Side-chain swaps in a minibinder against TsaE

The target is the tRNA threonylcarbamoyladenosine biosynthesis protein TsaE from Bacteroidota: MQQQWLVENAEAIDHIAVELLAAANHNKKFAITGVMGAGKTTLIAAICRALKISDQVSSPTFAIVQEYGTEPPVFHFDLYRVKNTQELEDLGFEDYLESPSYIFIEWPEIIMEHLQQQGFKKINIQITAKNKRIINLER

The starting binder is: QEFIMTEEAQEVIIDVVDNKSEEEASETYTKGDTTYYVFKENGYIVVFAKRNGAIKIPVAEEQ

Backbone model:
């Protein structure tokens, strides 16, 4: 099932995060797409708040991966600067995928086909011509 | 049966999002804690289901 939400205001993002987690039906692995500035990290932060994680959430663009919370942790990847899959292999990326933890991957395009084979659900954030944001959860 | 989103349906949703106010809905009703705004455009029915500050958008073809 595909689901969509309109972001009406800043407060709405937290309510959407709760509904998105429910709609994901126990899936914990997400690939997040959207142009720069679409709100990918903002949405991940809202989802982390819904998961009761108090850590500050920011994009790990330079570090590639960041860990939040404990038992289990949440893993947040940003693949924007990743040039090839060897960089991910060197980080032990496949070991992260085997984890029962929540995983959020920004800029997943370089490995999207692999992620879909691994059961990742795609979240897309769309910006409309009038600067409205629509969040899509795909199967 | 799952409803599958097409490019055409998405274009209609975006047009409603950008260009229609809640006052322009052809139908508005409340069920429980959710208020539904119904728009009809280009053979589609677009629904804004507003609850707790979030708007969910289901869509189906109008026939």
């Amino acid at each position: 099932m595909q689901q969509q939400w309109l972001v009406e205001n800043a407060e709405a993002i937290d309510h959407i995060a709760v509904e998105l987690l429910a709609a994901a039906n126990h899936n914990k692995k997400f690939a997040i797409t959207g142009v720069m500035g679409a709100g990918k990290t903002t949405l991940i932060a809202a989802i982390c708040r819904a998961l009761k994680i108090s850590d500050q959430v920011s994009s790990p663009t330079f570090a590639i991966v960041q860990e939040y919370g404990t038992e289990p942790p949440v893993f947040h990847f940003d693949l924007y600067r990743v040039k090839n899959t060897q960089e991910l292999e060197d980080l032990g990326f496949e070991d992260y995928l085997e984890s029962p933890s929540y995983i959020f991957i920004e800029w997943p395009e370089i490995i999207m086909e692999h992620l879909q084979q691994q059961g990742f659900k795609k979240i897309n954030i769309q910006i409309t011509a009038k600067n409205k944001r629509i969040i899509n959860l795909e199967r | 049966q799952e409803f599958i989103m097409t490019e055409e349906a998405q274009e209609v949703i975006i047009d409603v999002v950008d260009n229609k106010s809640e006052e322009e809905a052809s139908e508005t009703y409340t069920k429980g804690d959710t208020t539904y705004y119904v728009f009809k455009e280009n053979g589609y029915i677009v629904v804004f289901a507003k609850r707790n500050g979030a708007i969910k958008i289901p869509v189906a073809e109008e026939q």

Every structure and effect described here is computed by prediction, not measured.

1. Provided V17I/G53A/A54L/K56N is present, the binder's hold is predicted to loosen greatly against the starting design, the first reference. In that design, helix residue V17 rests against target L6, K132 and I134, A54 lies on target H15, and K56 hydrogen-bonds to target Q3. The variant cannot be placed reliably. Three swaps add bulk at or beside the interface, so crowding is plausible, but none can be singled out.

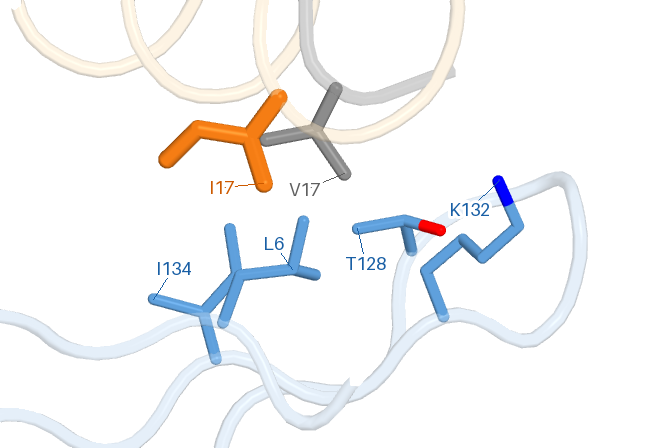
V17I laid onto the earlier pose near target L6, T128, K132 and I134, with the old side chain gray, the new one orange and target residues blue. Here and below, any dashes link polar atoms that lie close in one sampled model; only those that persist from model to model count as bonds in the text.

2. As a result of Q10R/N19R, predicted affinity is lost. In the binder's helix, Q10 hydrogen-bonds to target Q4 and Q126, and N19 to target K130. R10 only grazes Q126, and R19 finds no lasting partner. The long, charged arginines seem poor substitutes for compact amides, and the reference stands.

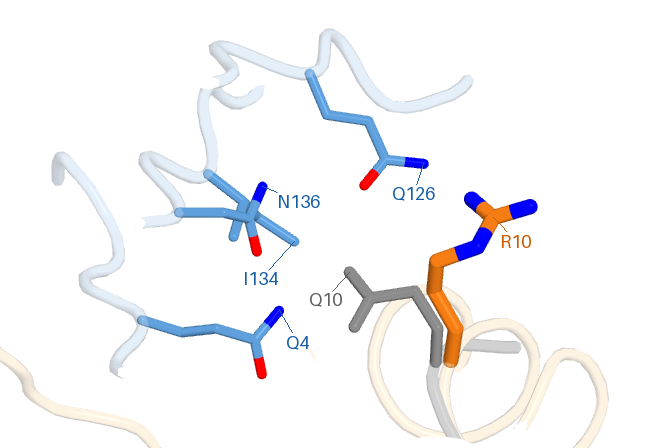
Q10R with target Q4, Q126, I134 and N136.

3. Introduce E2R/M5V and the prediction is no real shift in binding. Binder loop position 2 gives up only a glancing contact with target M1. V5 leans on target Q2 as methionine does and adds a backbone hydrogen bond to it, without evident benefit. Neither swap is kept.

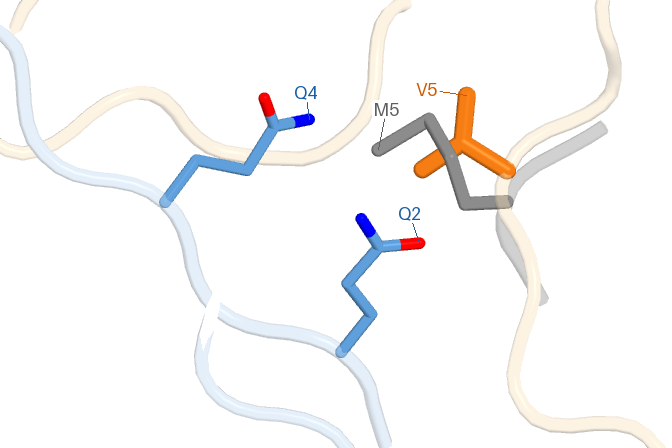
M5V with target Q2 and Q4.

4. The binder is altered by E2K/D18E/A54D/I55Y. Its modelled grip is thereby loosened sharply, and no trustworthy complex emerges. In the reference, helix residue D18 hydrogen-bonds to target T128 and the backbone of target A129, while strand residue I55 pairs its backbone with target L6. A longer acid at 18, a charge at 54 or a large ring at 55 could each upset a close fit.

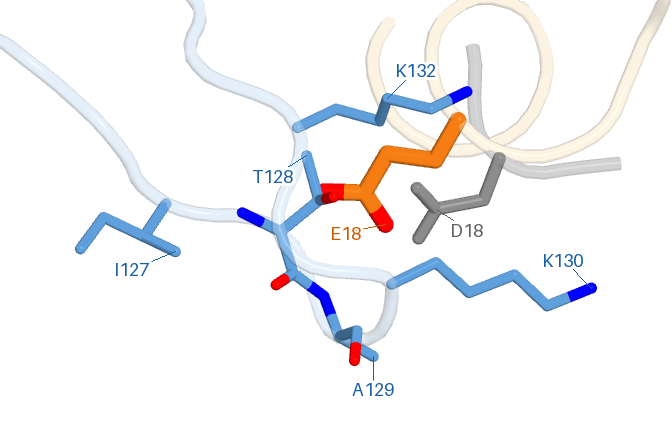
D18E laid onto the earlier pose near target I127, T128, A129, K130 and K132.

5. Versus the reference, the N52D/A54K/K56M/I57L variant is predicted to be much the weaker binder. These swaps run along the binder's fourth strand and the loop before it, where the backbone of N52 bonds to target H15 and that of I57 to target Q4. The variant's position is uncertain, so the damage cannot be traced, though once again the small A54 is replaced.

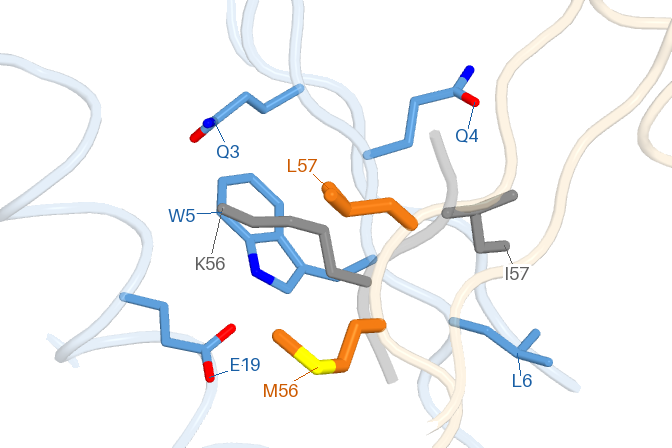
K56M/I57L with target Q3, Q4, W5, L6 and E19.

6. Provided F3L/K56E is present, the binder's hold is expected to tighten. Binder position 3 has no steady contact before or after. E56 keeps the hydrogen bond to target Q3 and still lies against target W5, but loses its packing on Q3 and brings a negative charge near target E19. These contacts do not explain the gain. Both swaps enter the reference.

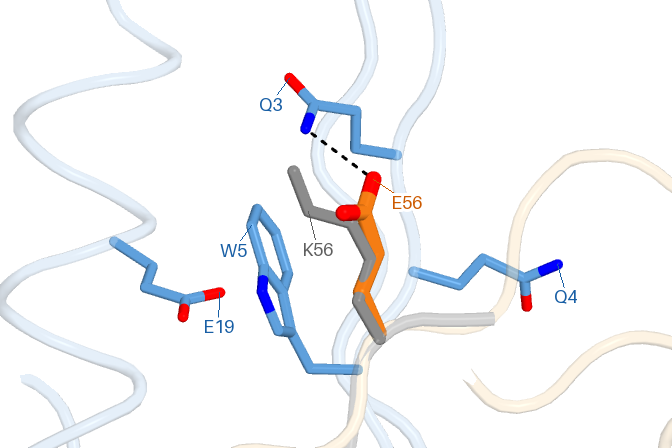
K56E with target Q3, Q4, W5 and E19.

7. As a result of E2R/I4P/I14V/I55T, predicted affinity is gained. Binder loop positions 2 and 4 have no lasting contacts, and V14 in the helix still touches target T128. T55 preserves the backbone pairing with target L6 and the packing on target L6 and E8, and adds a hydrogen bond to E8. Threonine is branched like isoleucine and suits a strand, while its hydroxyl can meet an acid. This is a likely source of the gain, though it is not isolated. All four swaps are carried forward.

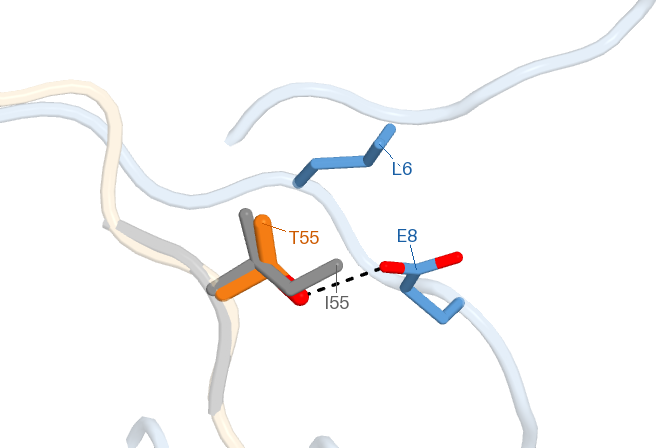
I55T with target L6 and E8.

8. Introduce N19D/F39Y/N52G/E62D and the prediction is a steep decline in binding, with no dependable placement. Binder F39 and E62 make no steady target contact in the reference, whereas N19 bonds to target K130 and the backbone of N52 to target H15. Charge at 19 or a more flexible loop at 52 may be responsible.

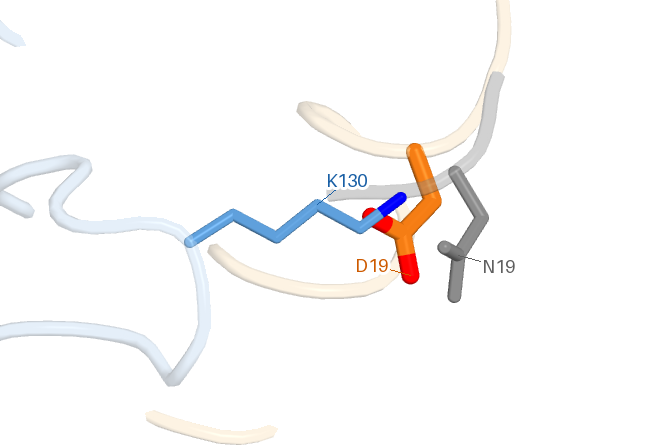
N19D laid onto the earlier pose near target K130.

9. The binder is altered by L3A/N19D. Its predicted grip is thereby greatly loosened, and the complex is again poorly defined. Binder L3 has no regular partner on the target, so suspicion falls on N19D, even though an acid looks a natural match for target K130. An indirect effect of L3A remains possible.

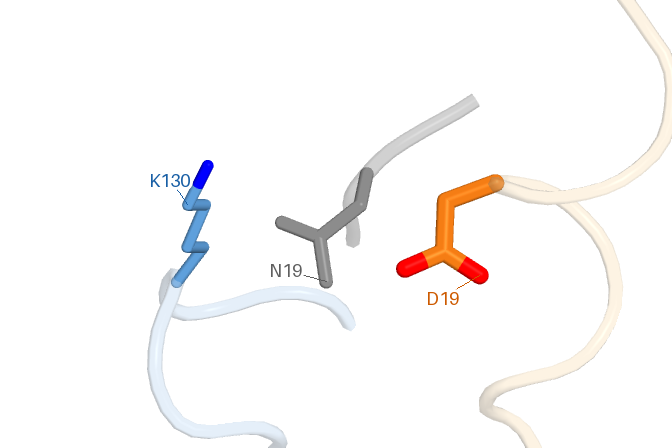
N19D laid onto the earlier pose beside target K130.

10. Versus the reference, the Q1N/S21T variant is predicted to be about an equally good binder. Both are conservative swaps in binder loops, and neither position engages the target steadily in either form. The reference is unchanged.

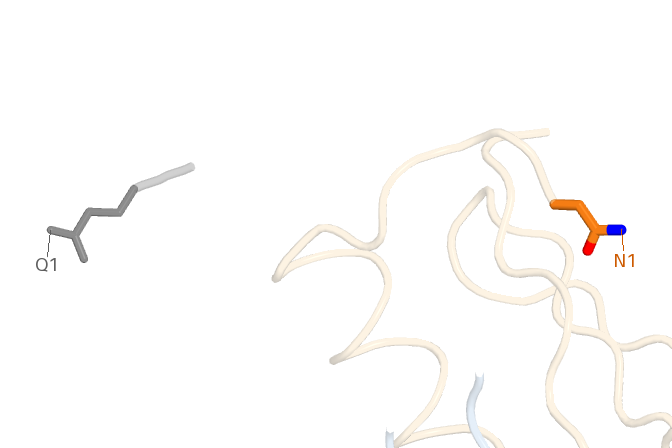
Q1N, with the old binder laid onto the new pose and no target residue close enough to draw.

11. Provided R51N/I57F is present, the binder's hold is predicted to loosen drastically. R51, on the binder's third strand, forms a salt bridge with target E19 that neutral asparagine cannot reproduce. Phenylalanine puts a broad ring where I57 pairs with target Q4. Either could matter, and no reliable structure separates them.

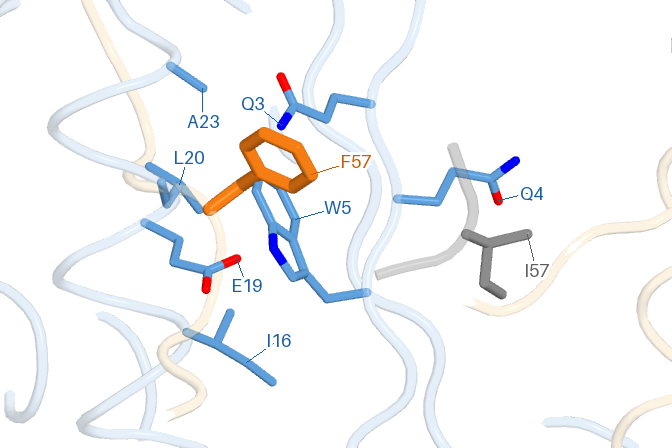
I57F laid onto the earlier pose near target Q3, Q4, W5, I16, E19, L20 and A23.

12. As a result of K50I/I57Y, much of the predicted affinity is lost, and the binding geometry becomes doubtful. Isoleucine cannot maintain the salt bridge from binder K50 to target E8. As in the previous variant, removal of a positive charge coincides with an aromatic residue at 57, so the two effects remain entangled.

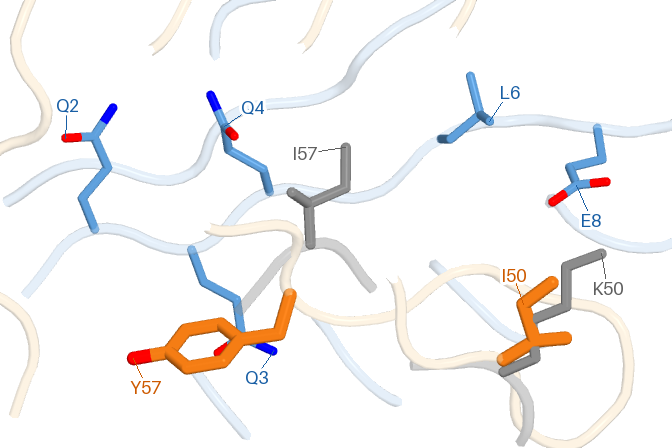
I57Y/K50I with target Q2, Q3, Q4, L6 and E8.

13. Introduce Q10R/N19D and the prediction is a large decline in binding. R10 trades the hydrogen bonds to target Q4 and Q126 for one to target Q2. D19 does form a salt bridge with target K130, yet the variant fares badly. An exposed ion pair competes with water and may add little, and the loss of Q10's bonds may outweigh it.

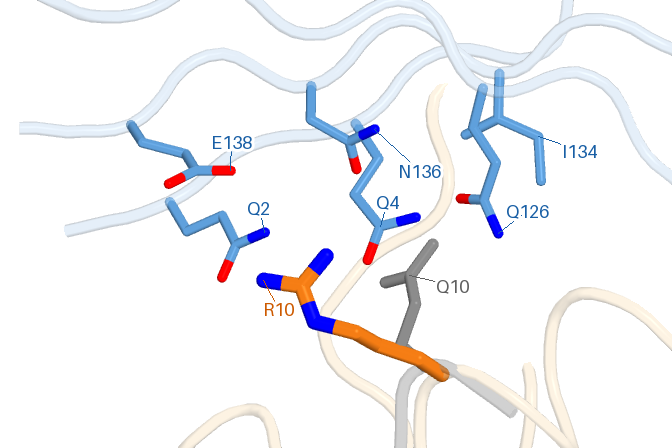
Q10R with target Q2, Q4, Q126, I134, N136 and E138.

14. The binder is altered by Q10M/D18N/E22L/R51K. Its computed grip is thereby severely loosened, leaving no credible arrangement. Methionine lacks Q10's amide, asparagine removes the charge with which D18 meets target T128 and the backbone of target A129 and K130, and lysine shortens the reach toward target E19. Any relief from removing binder E22, an acid near target E8, is not enough.

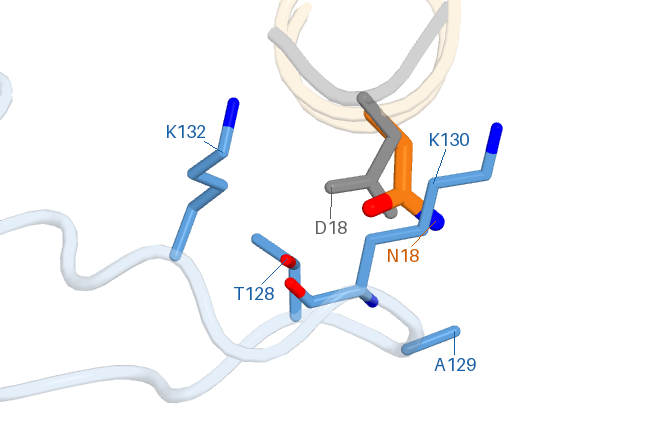
D18N laid onto the earlier pose near target T128, A129, K130 and K132.

15. Versus the reference, the D18N/N19Q/K50R/E56W variant is predicted to be by far the weaker binder, and its placement is unresolved. The first three swaps look mild, but they change the charge, length or shape of groups bonded to target T128, K130 and E8. Tryptophan adds considerable bulk beside target Q3 and W5. Several small mismatches may accumulate, or one may dominate.

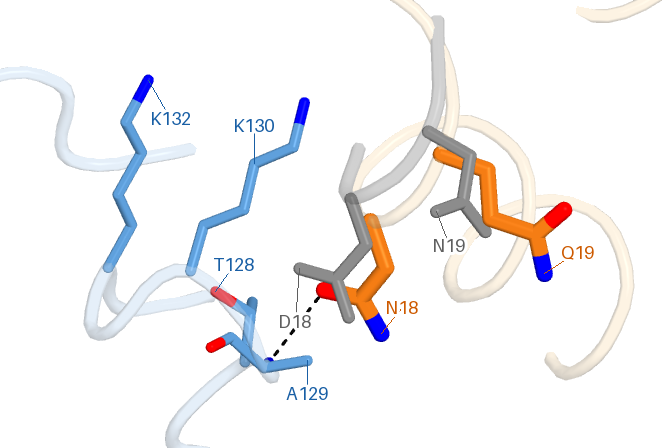
D18N/N19Q with target T128, A129, K130 and K132.

16. Provided V38D/P58L is present, the binder's hold is expected to tighten. Neither strand position contacts the target steadily before or after. However, binder I57 now packs against target Q4, W5 and I134, while binder D18 loses its bond to the backbone of target A129. Proline restricts the backbone, so replacing it may let the adjacent I57 settle closer, although a contribution from V38D cannot be excluded. Both swaps are kept.

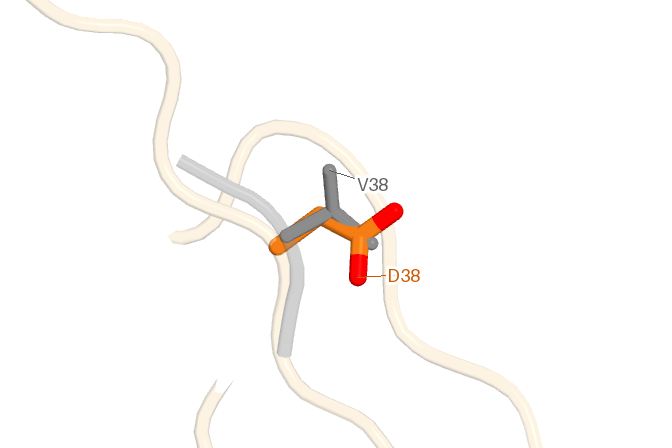
V38D, with no target residue close enough to draw.

The best design carries E2R/F3L/I4P/I14V/V38D/I55T/K56E/P58L and is predicted to bind far better than the start, through a confidently modelled interface.

Its sequence is: QRLPMTEEAQEVIVDVVDNKSEEEASETYTKGDTTYYDFKENGYIVVFAKRNGATEILVAEEQ

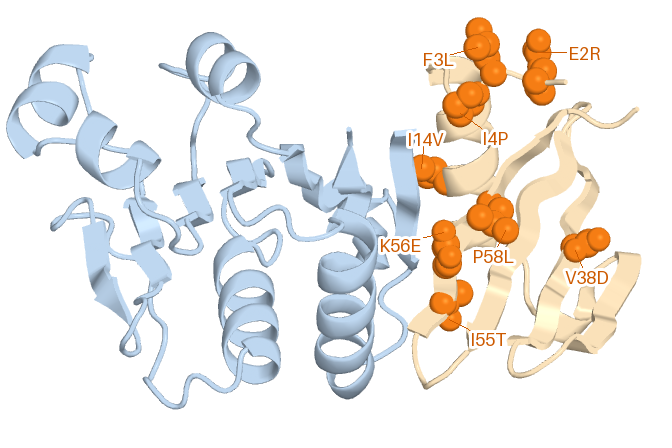
The whole final complex, with the target pale blue, the binder pale orange and side chains that differ from the start as orange spheres.

The predictions favor a binder strand that pairs its backbone with target Q4 and L6, with modest side chains along it. Position 54 is a small alanine against target H15, I16 and E19. Position 55 offers a hydroxyl to target E8, and 56 bonds to target Q3 while resting on W5. Position 57 is a branched aliphatic residue lying on target Q4, W5, L6 and I134, and is followed by leucine in place of proline. Binder V17 and F48 add nonpolar cover over target L6.

Around this core, the predictions favor keeping the polar partners: binder K50 and R51 for target E8 and E19, Q10 for target Q4 and Q126, D18 for target T128, and a neutral N19 for target K130. Variants with arginine at 10, a charge at 19, a replacement for D18, a larger residue at 54, an aromatic ring at 55 or 57, or a lost salt bridge all fare worse. Because these swaps always come in groups, they are combinations to avoid and choices to treat with caution, with no single swap shown to be the cause.